A helical minibinder against a bacterial NUDIX hydrolase

The starting design was a 64-residue minibinder that laid two helices, joined by a loop, across the strands and neighbouring loops of a bacterial NUDIX hydrolase.

Target sequence: MKNHVRTSVKAVIIQNNQILLQIKRDVLSQYAVLPGGGQHKGETLPEALRRECLEEINTDVEVGDLLFVRDYISDHHEFAEANGHVHELELLFACSLPEGYQPQAGEDPDPGQIGVSWVPLDQLDAVNLYPRVLRHYLLHLEDPQRPIYLGDVN

Starting binder: SLTEEEKEQILEELEETFREIAAKWEELIKELPGNKGLEKAHKQWKKEMRKTYNEVKEALEEQQ

Computed backbone of the complex, before any changes:
Amino acid sequence: MKNHVRTSVKAVIIQNNQILLQIKRDVLSQYAVLPGGGQHKGETLPEALRRECLEEINTDVEVGDLLFVRDYISDHHEFAEANGHVHELELLFACSLPEGYQPQAGEDPDPGQIGVSWVPLDQLDAVNLYPRVLRHYLLHLEDPQRPIYLGDVN
Amino acid sequence: SLTEEEKEQILEELEETFREIAAKWEELIKELPGNKGLEKAHKQWKKEMRKTYNEVKEALEEQQ
Repeated sequence: MKNHVRTSVKAVIIQNNQILLQIKRDVLSQYAVLPGGGQHKGETLPEALRRECLEEINTDVEVGDLLFVRDYISDHHEFAEANGHVHELELLFACSLPEGYQPQAGEDPDPGQIGVSWVPLDQLDAVNLYPRVLRHYLLHLEDPQRPIYLGDVN
Repeated sequence: SLTEEEKEQILEELEETFREIAAKWEELIKELPGNKGLEKAHKQWKKEMRKTYNEVKEALEEQQ
């Protein structure tokens, strides 16, 4: 059996009109993503997110409301001779930080992570935030008409 | 153009994919019971999958 739907969790941490992001670099570009990652067997969703935040940004977090859900269906998770589909359902939670936290990397940062930074919400394009749709929806969290399910986006 | 067998296979693979994703949604709903946002997202996902299935089916029928 080759097809599994994975769960990932991401932290939306907003203070003073800024969001806390991991800054990453690949061979050609620099980009930003939310802290978080895959849920391990045996973890609840908050446990996974707290573990990921400790690993990546060196802090515990308080996990709040679910803000968004997105799918990712990618041929990046299929090889030519493997015909399974790799699919992630990613849940994005509002999170809060302990008092006095200063942006810093954790002891097990993601591959390609080069920093952790507060980014003003009006500069999400400039830092190349992914998934791209969040550049819009993070500015409008108070909109009662906003979607919770964002579709298959990146 | 596709044979009838190839059209059936495409739809079967699509249904299998949707079934796997649906099972994951059920797991998440059990993990976050009563979460209104997740319930809303699940309903929207189901609606989009029905639309996708019907669009694929219609496109395949037009391949006649």

The binder's first helix ran from the target's Asn3 and His87, over Val5, Thr7, Leu89 and Leu91, to Leu45. The second returned past the target's Leu66, Val69, Ile148 and Tyr149. All structures and effects on binding described here were computed, not measured. Each step edited the binder and was compared with the reference, the best design up to that point.

The first step, p.Leu38Ala, shortened a second-helix leucine that rested against the target's Leu66. Due to this edit, the predicted interaction was undermined, and the starting design remained the reference. The variant could not be placed with confidence; presumably a methyl group left too much of this hydrophobic spot uncovered.

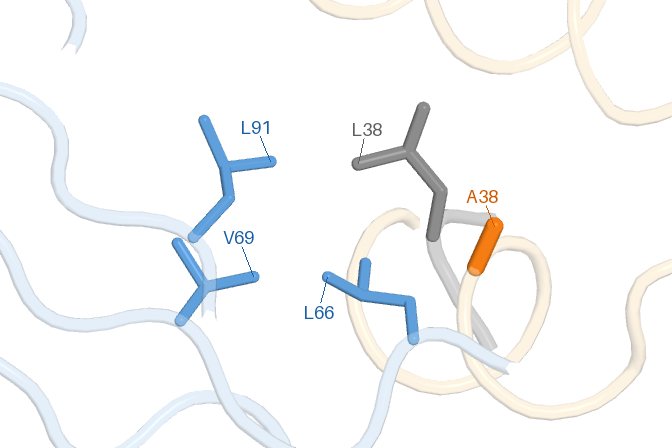
The p.Leu38Ala edit by target Leu66, Val69 and Leu91, with the old side chain gray, the new one orange and target residues blue. Each close-up shows one of several predicted models, with close polar atoms joined by dashes; the text goes by what most predictions agree on, which may be fewer bonds.

Next came p.Glu31Gln+p.Lys40Ile. Glu31, late in the first helix, hydrogen-bonded to the target's Gln39 and Leu45 backbone and lay against Thr44 and Leu45, while Lys40, in the second, only grazed Arg146 and Ile148. After these edits, the binder was predicted to bind much tighter, and it became the reference. Gln31 kept the Gln39 bond and Leu45 packing, Ile40 settled against Ile148, and the binder's Gln44 gained a hydrogen bond to the Ile148 backbone. Removing charges near the target's like-charged Glu43 and Arg146 may have helped, as may the added hydrophobic contact, but neither edit was tested alone.

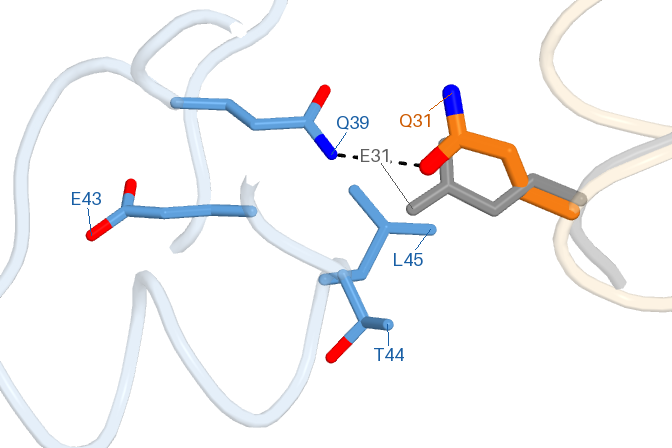
The p.Glu31Gln edit with target Gln39, Glu43, Thr44 and Leu45.

On this new background, p.Leu38Ala again trimmed the side chain touching the target's Leu66. What came of it was a steep decline in predicted binding, and the edit was dropped. No reliable pose emerged, suggesting that the gains elsewhere could not replace this leucine.

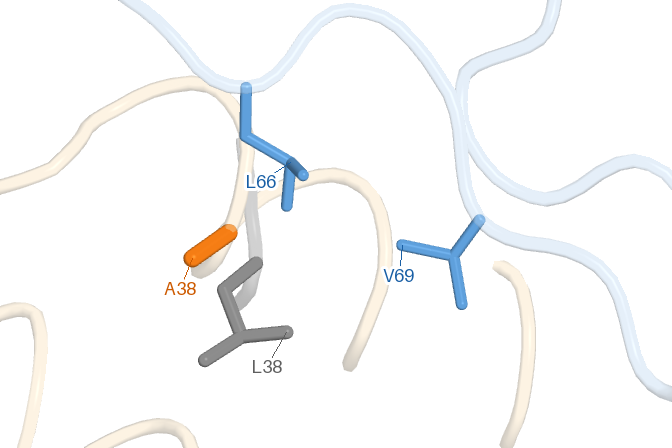
The p.Leu38Ala edit beside target Leu66 and Val69.

With p.Leu38Gln, the same neighbour of Leu66 became polar while staying similar in size. The modelled interaction was badly undermined, so leucine stayed. The binder's position was uncertain, and burying an amide against a hydrocarbon surface was the likely cost.

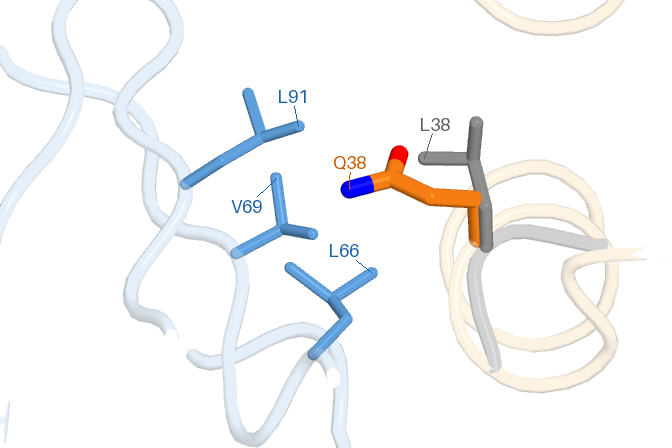
The p.Leu38Gln variant overlaid on the reference pose, with target Leu66, Val69 and Leu91.

The edit p.Leu32Asn changed the loop leucine that contacted the target's Leu45 and Phe93. Afterwards the binder was expected to bind far more loosely, and the reference held. There was no trustworthy pose to inspect, but those nonpolar side chains would offer asparagine nothing in return for shedding its water.

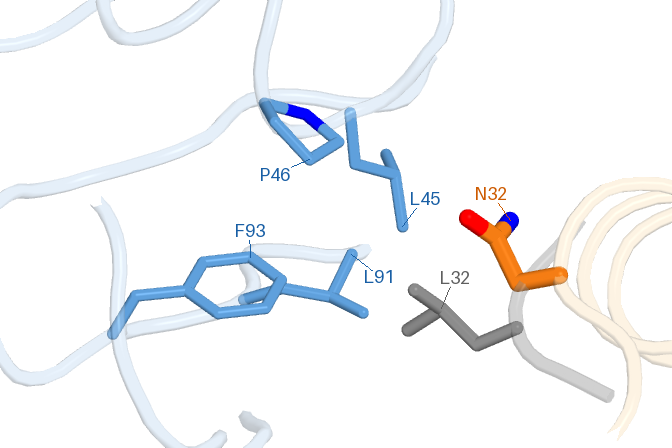
The p.Leu32Asn edit near target Leu45, Pro46, Leu91 and Phe93.

In p.Gln31Arg+p.Ile40Val, the residues replaced were the glutamine at the target's Gln39 and Leu45 and the isoleucine at Ile148. The pair brought a large decline in predicted binding and was discarded. Without a convincing pose, I could not tell whether the long, charged arginine, the shorter valine or both were responsible.

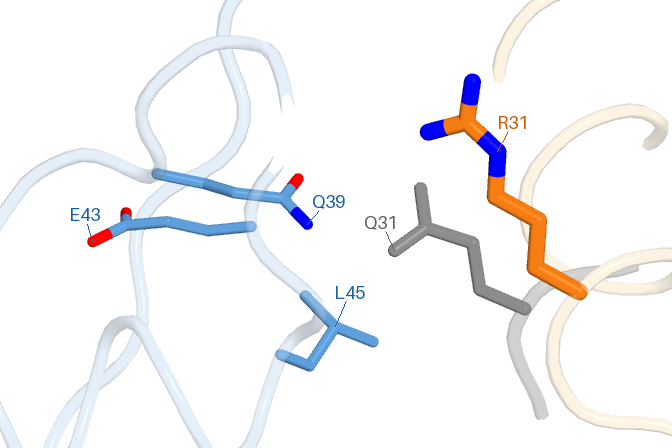
The p.Gln31Arg edit overlaid on the reference pose, with target Gln39, Glu43 and Leu45.

Then p.Gly37Ala added a methyl group early in the second helix, where glycine had scarcely met the target's Leu66 and Ile148. This edit reinforced the computed interaction and was carried forward. Ala37 now nestled against both residues, probably filling a small gap, and alanine's greater preference for helices may also have steadied the backbone.

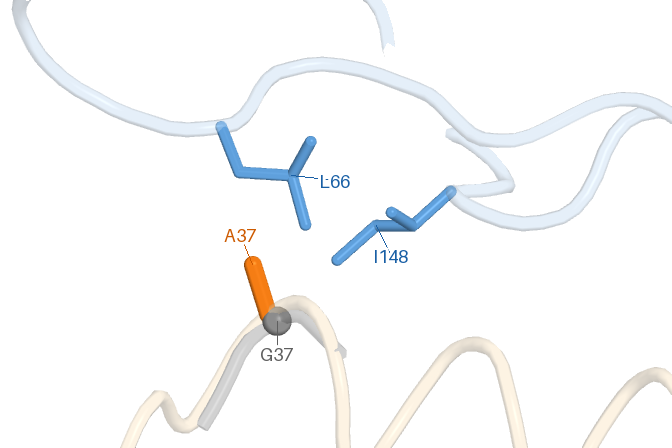
The p.Gly37Ala edit with target Leu66 and Ile148.

One turn along, p.Ala41Asp replaced an alanine tucked among the target's Val69, Ile148 and Tyr149. After the edit, predicted binding was much looser, and alanine was retained. The complex had no dependable arrangement, as one might expect from forcing a carboxylate into a snug, largely nonpolar site.

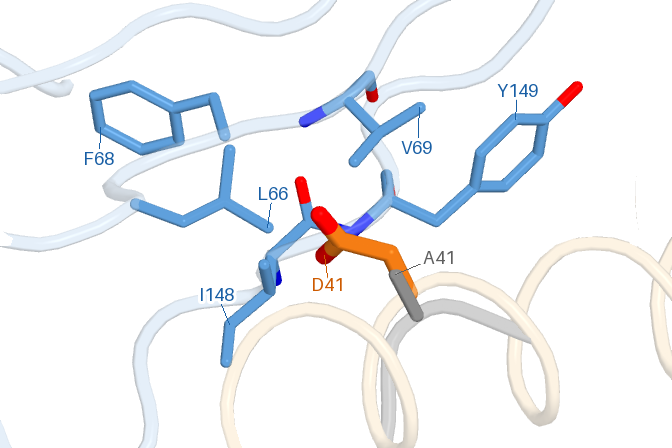
The p.Ala41Asp variant overlaid on the reference pose, with target Leu66, Phe68, Val69, Ile148 and Tyr149.

The edit p.Trp45Phe reduced the second-helix aromatic that leaned on the target's Tyr149. The result was a decline in modelled binding, leaving the reference unchanged. Phe45 still met Tyr149, so the contacts alone did not explain it; perhaps the broader indole covered the tyrosine better.

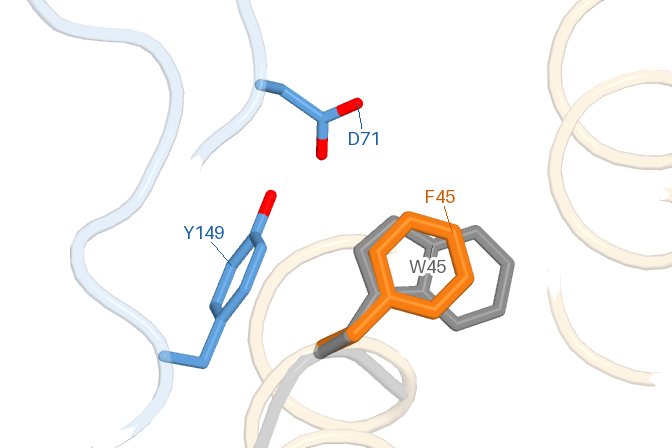
The p.Trp45Phe edit with target Asp71 and Tyr149.

The next step was p.Leu28Gln+p.Glu48Arg. Leu28 projected from the first helix among the target's Thr7, Leu45, Leu89 and Leu91, and Glu48, in the second, had touched Tyr149. Together the edits severely undermined the predicted interaction, and neither was kept. No pose was credible. I suspected the polar glutamine in that hydrophobic cluster, though the charge reversal could also have contributed.

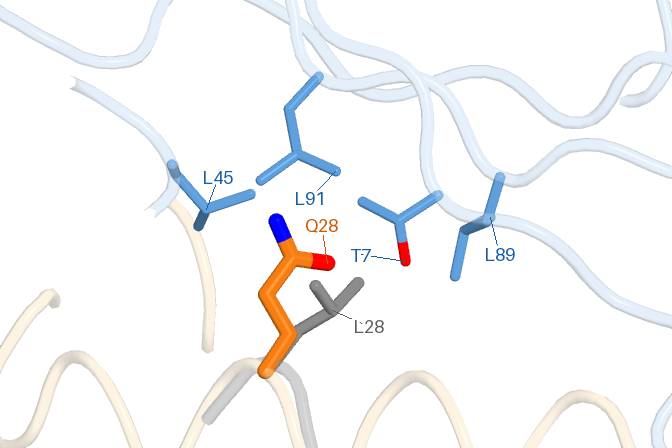
The p.Leu28Gln edit overlaid on the reference pose, with target Thr7, Leu45, Leu89 and Leu91.

Back in the loop, p.Leu32Val shortened the side chain reaching the target's Leu45 and Phe93. After this edit, the binder was predicted to bind far more loosely, so Leu32 stayed. Valine only brushed Leu45 and missed Phe93, and the binder's Gln31 also lost its packing with Leu45, although Gln44 picked up Tyr149. Taken with the asparagine result, this suggested a need for both hydrophobicity and reach.

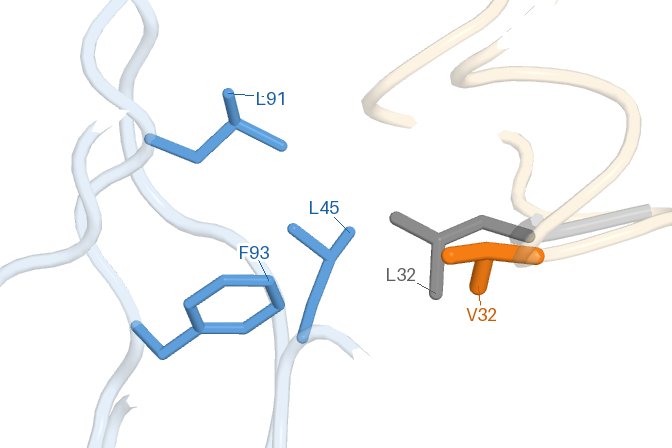
The p.Leu32Val edit with target Leu45, Leu91 and Phe93.

The pair p.Leu28Tyr+p.Leu38Met replaced the leucine among the target's Thr7, Leu45, Leu89 and Leu91 and the one at Leu66. It produced a sharp decline in computed binding and was set aside. Tyr28 kept those neighbours and hydrogen-bonded to Thr7, while Met38 touched Leu66 and Leu91. However, the binder shifted, losing the hydrogen bonds from its Lys24 to Thr7 and its Gln31 to Gln39. The added bulk may have displaced it.

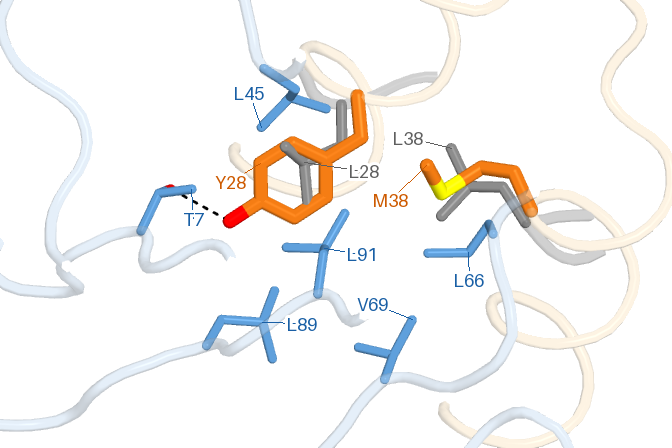
The p.Leu28Tyr+p.Leu38Met edits with target Thr7, Leu45, Leu66, Val69, Leu89 and Leu91.

Then p.Leu38Met was made alone, at the contact with the target's Leu66. The predicted interaction was essentially undisturbed, and the reference stood. Methionine maintained that contact, though the binder's Leu28 lost touch with Leu91. A sizeable nonpolar side chain apparently sufficed here, which pointed to Tyr28, alone or in combination, as the previous step's problem.

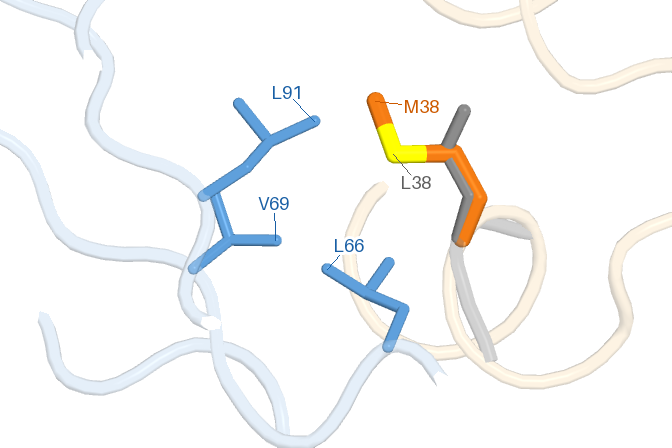
The p.Leu38Met edit with target Leu66, Val69 and Leu91.

The edit p.Ile21Val trimmed a first-helix residue lying against the target's His87. Afterwards the binder was expected to bind tighter, and this variant became the reference. Val21 only skimmed Val5, Asp71 and His87, while the binder's Glu16 formed a salt bridge with the target's Lys2. The local contacts did not explain the gain; the smaller residue may have let this end of the helix settle better.

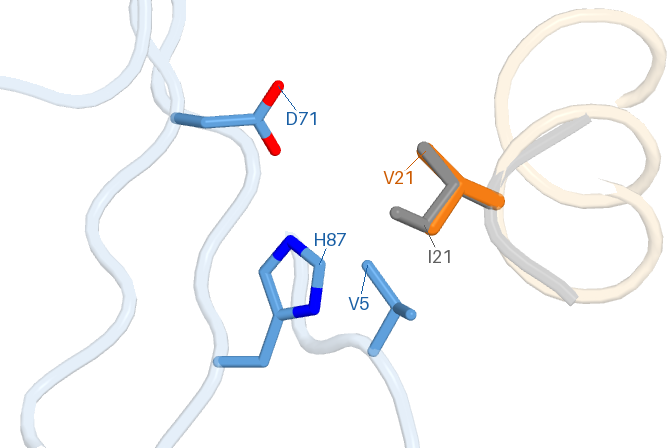
The p.Ile21Val edit with target Val5, Asp71 and His87.

With p.Trp25Ile, the first helix gave up an indole spanning the target's Val69, Leu89 and Tyr149. A large decline in predicted binding followed, so tryptophan was kept. Isoleucine reached only Leu89. The binder's Glu48 gained contact with Tyr149, but Lys24 lost a hydrogen bond to the Val5 backbone and Gln31 slipped off Leu45. The broad ring seemed to seat the whole helix.

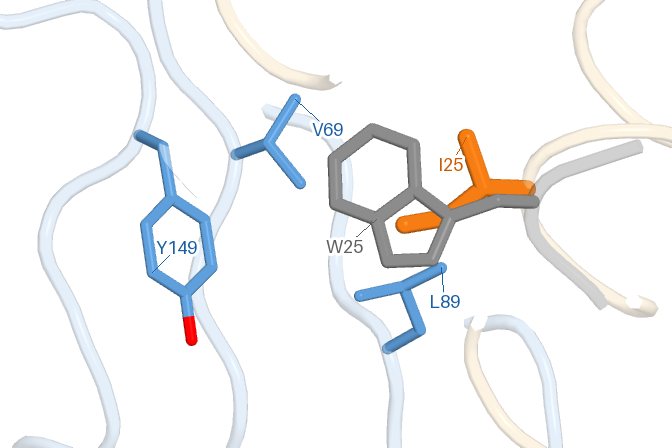
The p.Trp25Ile edit with target Val69, Leu89 and Tyr149.

In p.Glu20Tyr+p.Ala41Arg, the old glutamate sat on the first helix against the target's Lys2, and the alanine among Val69, Ile148 and Tyr149. These edits greatly undermined the modelled interaction and were not retained. The binder could not be positioned reliably. Given the aspartate result, a bulky charge at position 41 was the likelier culprit, but the tyrosine's share remained unknown.

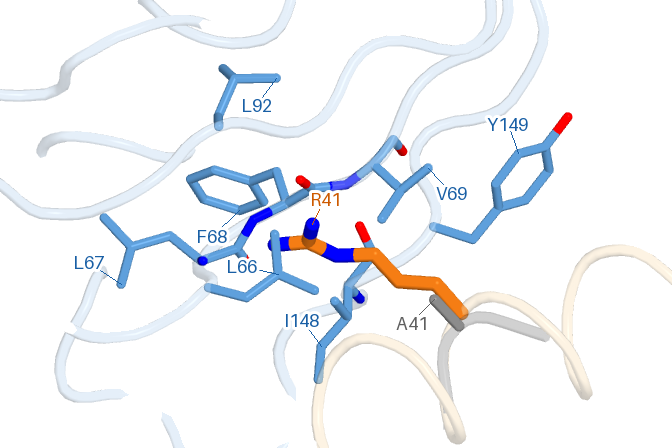
The p.Ala41Arg edit overlaid on the reference pose, with target residues including Val69, Ile148 and Tyr149.

The combination p.Lys24Ser+p.Trp45Phe replaced the tryptophan at the target's Tyr149 and a first-helix lysine that lay along Val5 and Leu89, hydrogen-bonding to Thr7 and the Val5 backbone. After these edits, predicted binding was far looser, and the reference held. Ser24 merely touched Val5, Phe45 still met Tyr149, and the binder's Leu28 lost Leu45. New contacts from its Glu20 to Asn3, and Gln44 and Glu48 to Tyr149, did not compensate. Since p.Trp45Phe alone had cost less on an earlier reference, losing the lysine's reach and hydrogen bonds probably added to the damage.

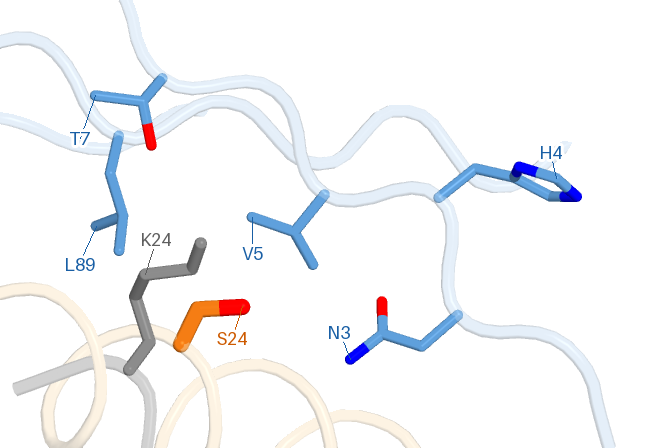
The p.Lys24Ser edit with target Asn3, His4, Val5, Thr7 and Leu89.

The best design therefore carried p.Ile21Val+p.Glu31Gln+p.Gly37Ala+p.Lys40Ile. It had a confidently modelled interface and was predicted to bind far better than the start.

Final binder: SLTEEEKEQILEELEETFREVAAKWEELIKQLPGNKALEIAHKQWKKEMRKTYNEVKEALEEQQ

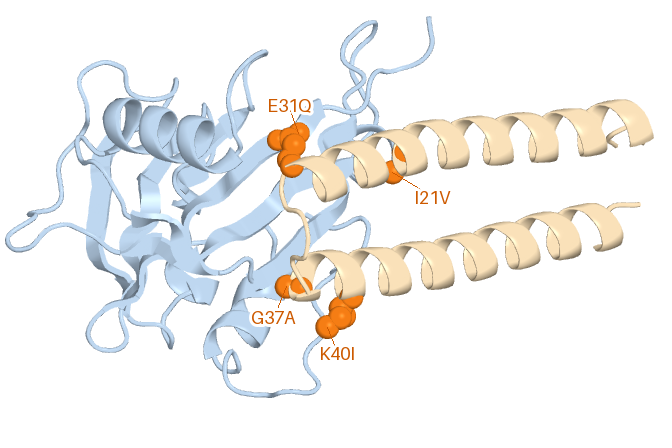
The final complex, with the target pale blue, the binder pale orange and side chains differing from the start as orange spheres.

For this target, the predictions favored a closely fitted hydrophobic centre. The binder's Trp25 spanned the target's Val69, Leu89 and Tyr149, Leu28 sat among Thr7, Leu45, Leu89 and Leu91, and Leu32 reached Leu45 and Phe93. On the second helix, they favored leucine or methionine at 38 against the target's Leu66, small alanines at 37 and 41 beside Ile148, and tryptophan at 45 against Tyr149. Around that centre, the preferred binder had valine at 21, Lys24 bonding to the target's Val5 and Thr7, and a neutral Gln31 at Gln39 together with Ile40 at Ile148. The predictions argued against polar or shortened side chains at binder positions 32 and 38, a smaller residue at 25 or 45, and charge at 41, and, less certainly because those edits came in pairs, against a polar or bulky residue at 28 or a short one at 24.